# Side-chain substitutions in a minibinder against a Gemmata DUF4058 protein

The site on this DUF4058 domain-containing protein from Gemmata poses a problem of mixed chemistry. Its largely helical surface sets glycines, alanines and leucines among polar and charged residues, so a binder has to cover nonpolar patches while accommodating groups that need water or a hydrogen-bonding partner. All structures and outcomes here are computed predictions, with no binding measured.

Target sequence: MPLLDHFHGPIARRPWLSFHSRWASALSDDLNRRLPKEFVADAPMYLGSSVSADVAEYEQRNEHRAANSNGDEPTGAVALAIETYAPPATALSMPASFPTEIRVEVRDVSDDYKLLAVVELVSPSNKKEANERGQFAAKCLSYLGKGIGLVVVDIVTSRHWNLHNELVRLAEHDDKFLMPDDPWIYATAYRPVRRNKEDLIDLWTWPLAVGTALPAVPLALKGYGCVRLDLEATYAEACTRLRITE

Starting binder, 69 residues: MDVLDYALKFDLDNKNEFKYFILFLKRYPDEVTEEFLDKAAKKLSKIKDEEIADEFKKHLKSLSKKLKQ

Computed backbone of the complex, before any changes:
């Protein structure tokens, strides 16, 4: 299934969080078919404040709710049962928007669930402001500094930034490691390695385009080899599960 | 959240993450406030690697001087 534009045209009405979560699940399921039993892939949801309730929040200002996966609205009956109460006036109003992070993690169950690899599926919030882009780069560099394998997948067509190129600039690496033409949708794979007492990061990059098939990419497992990450098959599975076609 | 607040979550006893953290300090000078320096000093007290702790302390002293000018 070729890459669709999730941020423009008819499928832009579909909640991004629903698609993002479904694709992360498809990636973890596909990885678990290939991983040895000591390793587990999972797609946990993190809130900006640690381990709070499973609350689905959206980046856009939003009167429509998350898709059906967050529960259905009750029809009629509740309104008849509830006695009204007028609360006191409040001087405090906190923002209702809570940042949500979903990523695929591969962990070693036999070694205290140590993190071996991460797949980051970029959200619009990661590309919102310079501050969020810097935070994303910091997160990626923290993974890489620990020797954790990383893949970044960015299909966010609504915001024209390349987070890999931002990472390269922030880490003061040579311009030869930049993706040419600064594509705003792409995939990157990173393998931290140590050669001749020098810490290095092996790098693979793929510019992406709407209407083309997604690649298979290497996911490096810390202390082990790479496993194949099939972006095309898992993307197609996520679209099929949500009945997204074009 | 400021980028330097996020970078304080790095494992600063890891030399690679400490190196990246220092680069972030240089990149986001406007985020270096008294509040940030207080948080960074608490982080410093938890660093076990003596070479990293000494280098971090020098950076914090320099930043504290600049902030007071």
């Amino acid at each position: 299934m070729p890459l669709l534009d999730h941020f423009h045209g008819p499928i832009a009405r579909r909640p991004w969080l629903s698609f993002h979560s479904r694709w992360a699940s498809a990636l973890s399921d596909d990885l678990n078919r290939r991983l040895p039993k000591e390793f587990v892939a999972d797609a946990p949801m993190y809130l900006g404040s640690s381990v709070s309730a499973d609350v689905a929040e959206y980046e856009q200002r939003n009167e429509h709710r998350a898709a059906n996966s967050n529960g259905d609205e009750p029809t009629g009956a509740v309104a008849l049962a509830i006695e009204t109460y007028a609360p006191p006036a409040t001087a405090l109003s906190m923002p209702a928007s809570f940042p949500t992070e979903i990523r695929v993690e591969v962990r070693d169950v036999s070694d205290d669930y140590k993190l071996l690899a991460v797949v980051e599926l970029v959200s619009p919030s990661n590309k919102k402001e310079a501050n969020e882009r810097g935070q994303f780069a910091a997160k990626c560099l923290s993974y890489l500094g620990k020797g954790i394998g990383l893949v970044v997948v960015d299909i966010v067509t609504s915001r024209h930034w390349n987070l890999h190129n931002e990472l390269v600039r922030l880490a003061e690496h040579d311009d030869k490691f930049l993706m040419p033409d600064d594509p705003w949708i792409y995939a990157t794979a990173y393998r931290p390695v140590r050669r001749n007492k020098e810490d290095l990061i092996d790098l693979w990059t793929w510019p992406l385009a709407v209407g083309t098939a997604l690649p298979a990419v290497p996911l490096a497992l810390k202390g082990y080899g790479c496993v194949r990450l099939d972006l095309e098959a898992t993307y197609a599975e996520a679209c099929t599960r949500l009945r997204i076609t074009e | 959240m400021d980028v330097l607040d996020y970078a304080l979550k790095f494992d600063l006893d890891n030399k690679n993450e400490f190196k990246y953290f220092i680069l972030f300090l240089k990149r986001y000078p406007d985020e270096v406030t008294e509040e940030f320096l207080d948080k960074a000093a608490k982080k410093l007290s938890k660093i076990k690697d003596e070479e990293i702790a000494d280098e971090f302390k020098k950076h914090l002293k320099s930043l504290s001087k600049k902030l007071k000018q």

The binder faces the site with its first two helices and neighbouring loops. Each mutant is made from the running best, initially the starting design, and every substitution is in the binder.

## Tyr6→Ile

Tyr6, in the first helix, rests against target Gln135, Ala138 and Lys139. When you put Tyr6→Ile into the binder, predicted affinity falls, so tyrosine stays. Isoleucine reaches only Gln135, and binder Glu17, Tyr20 and Tyr28 also lose contacts. The shorter, branched side chain probably cannot span the surface that the ring covers.

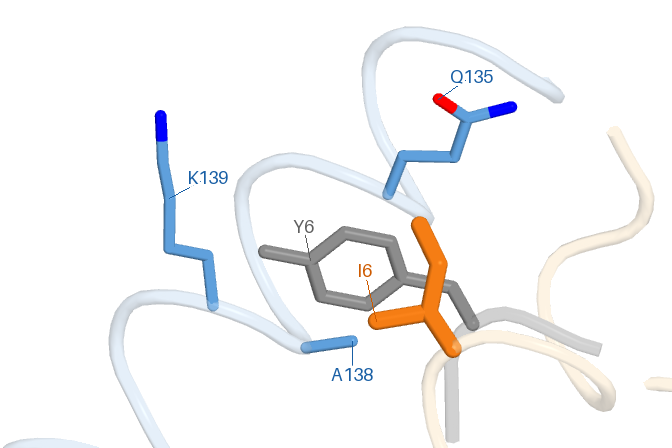
Tyr6→Ile beside target Gln135, Ala138 and Lys139, with the old side chain gray, the new one orange and target residues blue. Each close-up shows one of several predicted models, with close polar atoms joined by dashes; some don't hold up in repeat predictions, and the text doesn't count them.

## Phe10→Tyr

Phe10, in the loop after the first helix, lies against target Ala138 and Ser142. Relative to the running best, Phe10→Tyr makes the modelled interaction stronger, and it is carried forward. The ring keeps both partners and gains a hydrogen bond to the Ala138 backbone. That bond plausibly explains the gain, although packing also changes elsewhere.

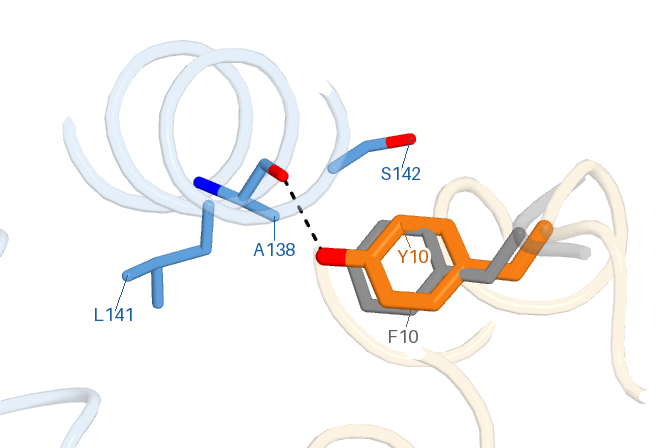
Phe10→Tyr beside target Ala138, Leu141 and Ser142.

## Val3→Ile, Tyr6→Phe and Glu17→Ala

In the running best, Val3 touches target Gly134 and Leu170, and Tyr6 touches Ala138 and Lys139. Glu17, in the second helix, forms a hydrogen bond with target Ser142 and a salt bridge with Lys146. Adding Val3→Ile, Tyr6→Phe and Glu17→Ala should make binding far weaker, and none is kept. The mutant cannot be placed reliably on the target. Losing the glutamate's polar bonds may contribute, but the three effects are not separable.

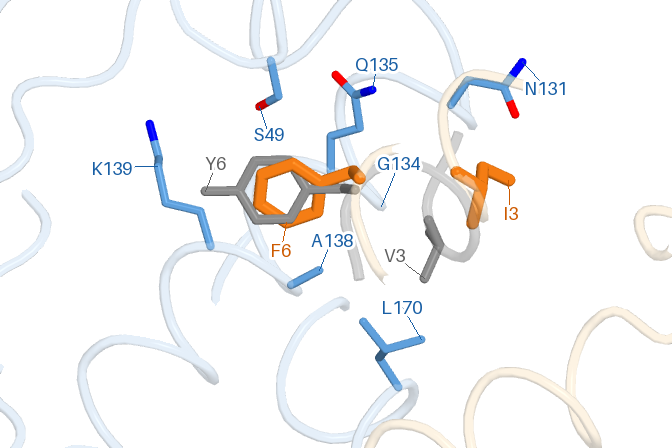
Tyr6→Phe and Val3→Ile overlaid on the earlier pose, near target Gly134, Ala138, Lys139 and Leu170.

## Glu17→Ile

Here only Glu17 changes, the partner of target Ser142 and Lys146. Assessed with Glu17→Ile, the binder is predicted to underperform the running best by a wide margin, and glutamate stays. No trustworthy bound structure emerges. Isoleucine can supply neither the hydrogen bond nor the salt bridge, which this version of the binder appears to rely on.

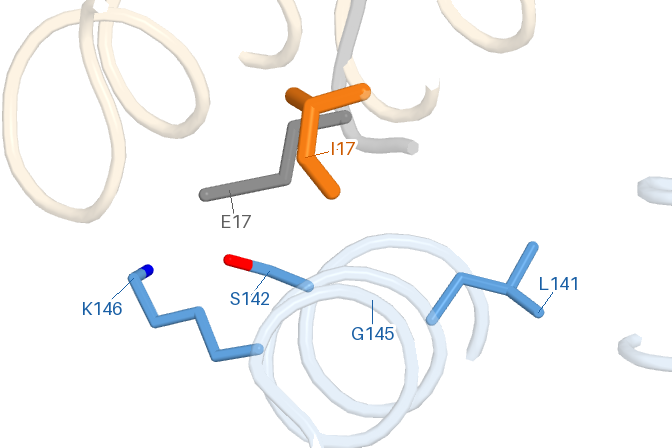
Glu17→Ile overlaid on the earlier pose, near target Ser142, Gly145 and Lys146.

## Tyr10→Phe, Glu17→Gly and Leu23→Pro

Tyr10 bonds to the backbone of target Ala138, Glu17 engages Ser142 and Lys146, and Leu23 leans from the second helix onto Ala171 and Glu172. When you put Tyr10→Phe, Glu17→Gly and Leu23→Pro into the binder, predicted affinity falls steeply, and the set is dropped. The new contacts are uncertain. Glycine and proline both tend to destabilize helices, so damage to the second helix is a reasonable suspicion.

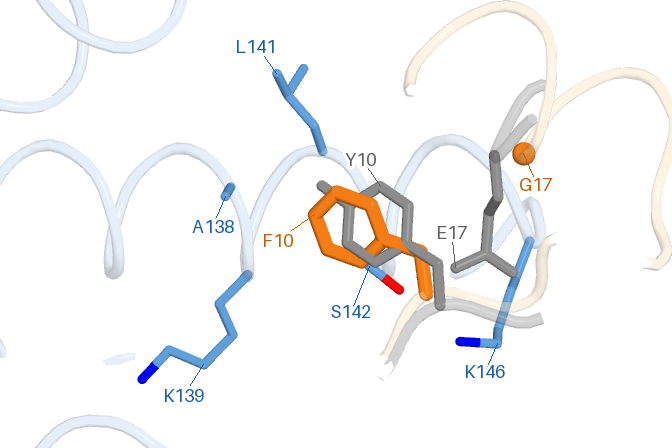
Tyr10→Phe and Glu17→Gly overlaid on the earlier pose, near target Ala138, Ser142 and Lys146.

## Tyr10→Gln

Tyr10 covers target Ala138 and Ser142 while making its backbone hydrogen bond. Relative to the running best, Tyr10→Gln makes the computed interaction far weaker, so tyrosine remains. The prediction settles on no dependable arrangement. Glutamine can also donate a hydrogen bond, which suggests that this ability is of little use without the ring's shape and packing.

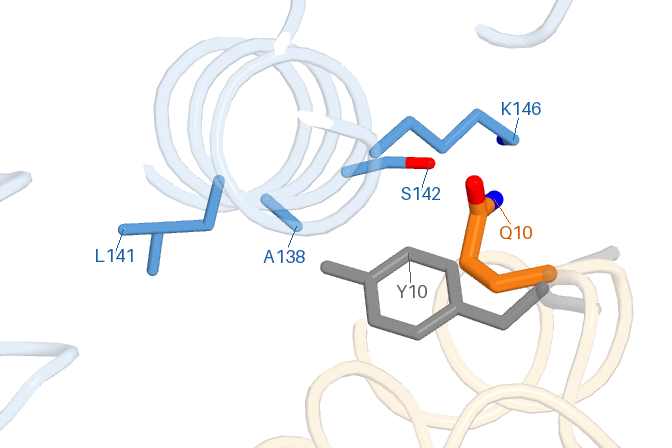
Tyr10→Gln overlaid on the earlier pose, near target Ala138, Leu141 and Ser142.

## Phe24→Ser

Phe24, in the second helix, sits against target Leu141 and Leu170. Adding Phe24→Ser should make binding much weaker, and it is not kept. Serine only grazes Leu170, the binder shifts, and its Val3, Asn16 and Glu17 lose contacts. A small polar group probably leaves the leucines uncovered and removes a hydrophobic anchor.

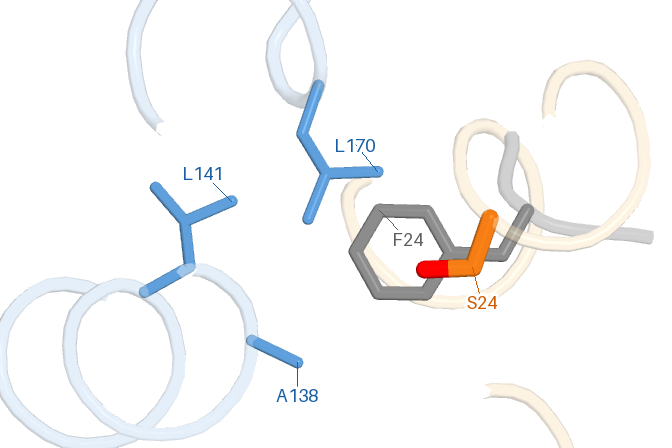
Phe24→Ser beside target Ala138, Leu141 and Leu170.

## Lys9→Gln, Asn14→Tyr and Tyr28→Trp

Lys9, in the first helix, brushes target Ser49. In the loops, Asn14 skims target Gly145 and Lys146, and Tyr28 rests on Leu170. With Lys9→Gln, Asn14→Tyr and Tyr28→Trp, the binder is predicted to fall far short of the running best, which stands. Its placement is unreliable. The larger rings might crowd the interface, but the contacts do not identify a cause.

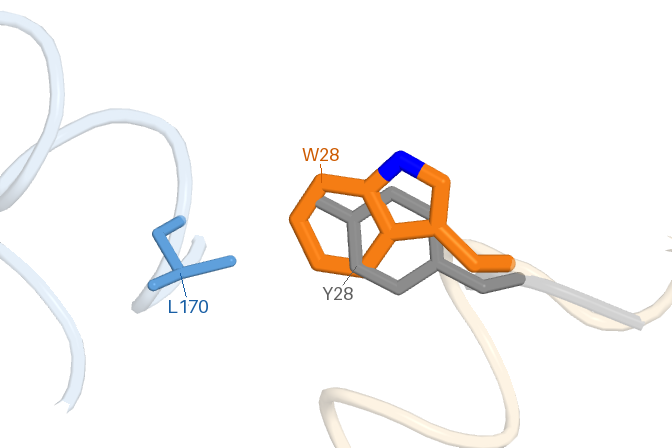
Tyr28→Trp overlaid on the earlier pose, near target Leu170.

## Tyr6→Phe, Tyr10→Trp and Leu23→Arg

Tyr6 meets target Ala138 and Lys139, Tyr10 meets Ala138 and Ser142, and Leu23 meets Ala171 and Glu172. When you put Tyr6→Phe, Tyr10→Trp and Leu23→Arg into the binder, expected affinity drops sharply, and all are discarded. No contacts can be assigned with confidence. Tryptophan may be too bulky at position 10, although either accompanying substitution could be responsible.

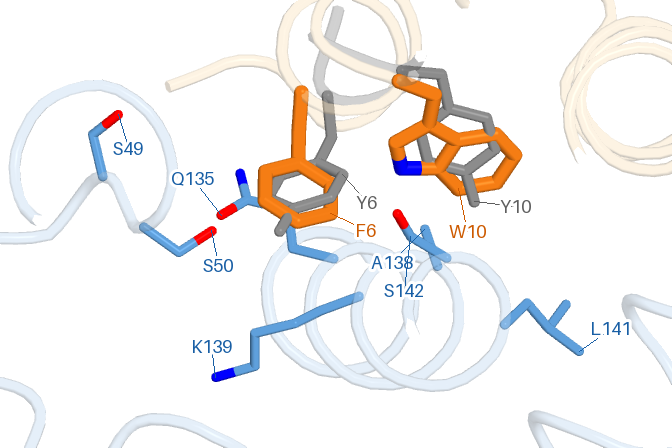
Tyr6→Phe and Tyr10→Trp beside target Gln135, Ala138, Lys139 and Ser142.

## Tyr10→Phe, Glu17→Ile and Glu31→Gln

Tyr10 bonds to the backbone of target Ala138, Glu17 pairs with Ser142 and Lys146, and loop residue Glu31 has no consistent partner. Relative to the running best, Tyr10→Phe, Glu17→Ile and Glu31→Gln make the predicted interaction far stronger. All three are carried forward.

Phe10 still covers target Ala138 and Ser142, Ile17 lies along Ser142, Gly145 and Lys146, and Gln31 hydrogen-bonds to Asn131. Binder Asp11 takes over the salt bridge to Lys146, while binder Asn16 loses its bond to target Asp199. The replacement bridge may explain why isoleucine, so costly alone, is acceptable here. No single substitution can be credited with the gain.

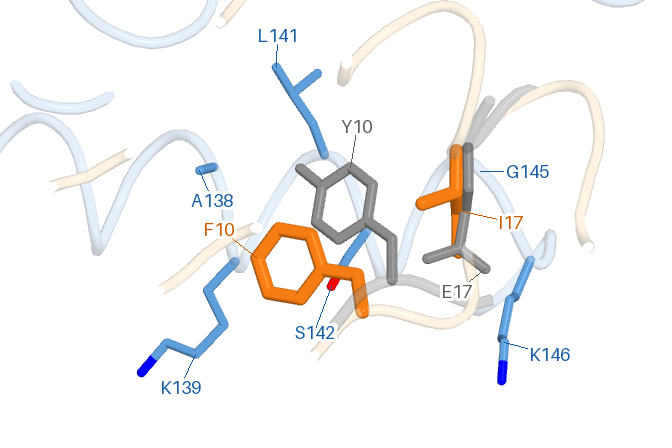
Tyr10→Phe and Glu17→Ile beside target Ala138, Ser142, Gly145 and Lys146.

## Phe24→Glu

Phe24 now contacts target Ala138, Leu141 and Leu170. Adding Phe24→Glu should make binding far weaker, so phenylalanine stays. The mutant has no well-defined position on the target. Burying a carboxylate against nonpolar residues is probably costly, consistent with serine's poor showing here.

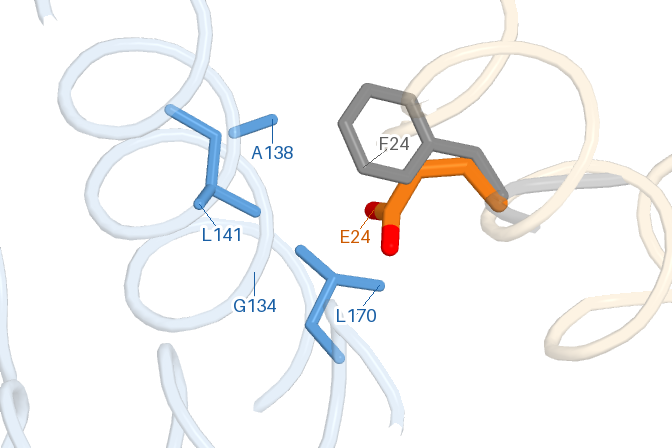
Phe24→Glu overlaid on the earlier pose, near target Ala138, Leu141 and Leu170.

## Tyr6→Ile, Phe10→Met and Gln31→Met

Tyr6 touches target Gln135 and Lys139, Phe10 touches Ala138 and Ser142, and Gln31 bonds to Asn131. Assessed with Tyr6→Ile, Phe10→Met and Gln31→Met, the modelled binder greatly underperforms the running best and is set aside. Its bound geometry is unresolved. Removing two rings and an amide may compound the cost seen earlier with Tyr6→Ile alone.

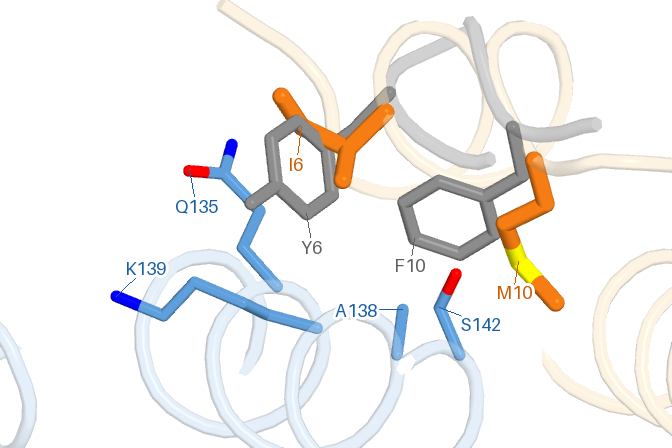
Phe10→Met and Tyr6→Ile beside target Gln135, Ala138, Lys139 and Ser142.

## Ile17→Ser

Ile17 lies across target Ser142, Gly145 and Lys146. When you put Ile17→Ser into the binder, predicted affinity roughly holds, and the running best keeps isoleucine. Serine makes only glancing contact with Gly145 and Lys146. Binder Asn16 trades its bond to the Gly145 backbone for one to target Asp199, and binder Tyr20 reaches Gly145. Either these adjustments compensate, or isoleucine's packing contributes little.

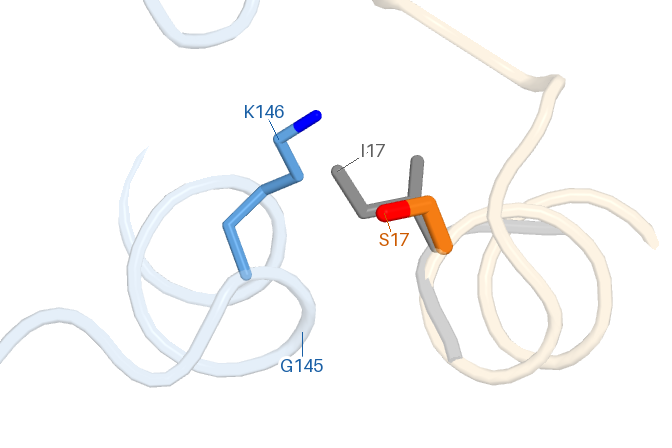
Ile17→Ser near target Gly145 and Lys146, with the old binder overlaid on the new pose.

## Leu4→Lys, Phe10→Met and Phe24→Tyr

Leu4, in the first helix, makes no lasting target contact. Phe10 covers target Ala138 and Ser142, and Phe24 covers Ala138, Leu141 and Leu170. Relative to the running best, Leu4→Lys, Phe10→Met and Phe24→Tyr make the computed interaction much weaker, and none is retained. The complex is too uncertain to read. A missing ring at position 10 and a buried hydroxyl at 24 are both possible causes.

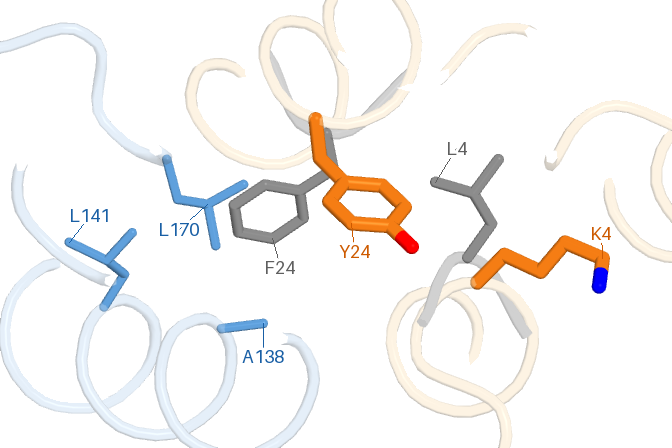
Phe24→Tyr and Leu4→Lys overlaid on the earlier pose, with target Ala138, Leu141 and Leu170.

## Asn16→Ser

Asn16, in the second helix, touches target Gly145 and hydrogen-bonds to its backbone. Adding Asn16→Ser should make binding weaker, so asparagine stays. Serine keeps the contact but loses the bond, probably because it is too short.

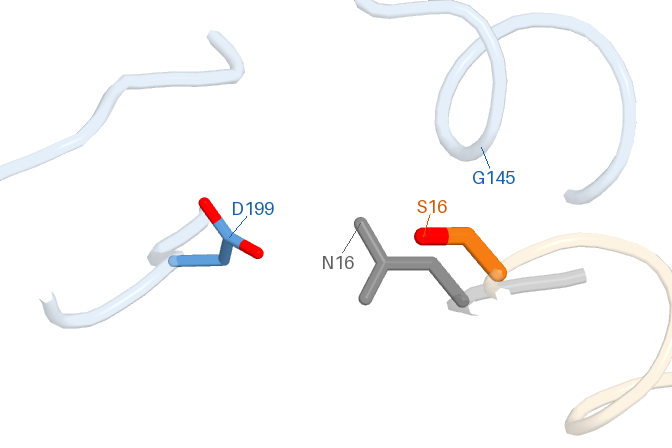
Asn16→Ser beside target Gly145 and Asp199.

## The overall best design and what the target wants

The best design is the Tyr10→Phe, Glu17→Ile and Glu31→Gln mutant, which has a confidently modelled interface and is predicted to bind far better than the start. Because position 10 returns to phenylalanine, its net substitutions are Glu17→Ile and Glu31→Gln.

Final binder: MDVLDYALKFDLDNKNIFKYFILFLKRYPDQVTEEFLDKAAKKLSKIKDEEIADEFKKHLKSLSKKLKQ

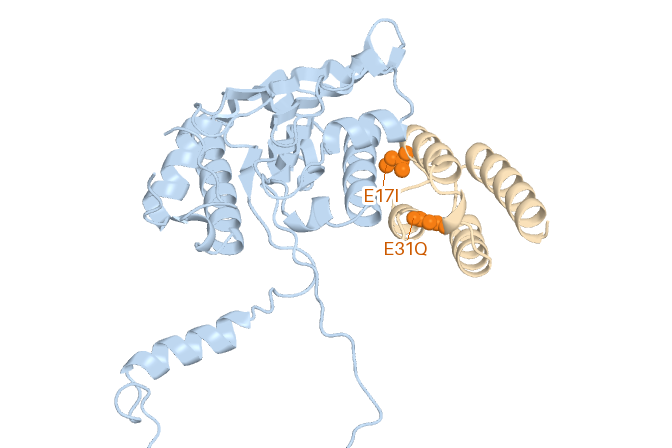
The whole final complex, with the target pale blue, the binder pale orange and the side chains that differ from the start as orange spheres.

The predictions favor aromatic side chains at the centre of the interface: Phe24 on the target's Ala138, Leu141 and Leu170 patch, Tyr6 along Gln135 and Lys139, and phenylalanine or tyrosine at position 10 over Ala138 and Ser142. Around them, they favor amides that reach hydrogen-bonding partners, with Asn16 at the backbone of target Gly145 and Gln31 at target Asn131, although Gln31 is never tested alone.

The favored designs also give target Lys146 an acidic partner, either binder Glu17 or Asp11. In the background where Asp11 takes that role, position 17 accepts isoleucine or serine. The predictions argue against small polar or charged residues at 24, removing the rings at 6 or 10, shortening Asn16 and, more tentatively, placing glycine or proline in the second helix. They also favor judging substitutions in context, since one that is costly alone can belong to the best combination.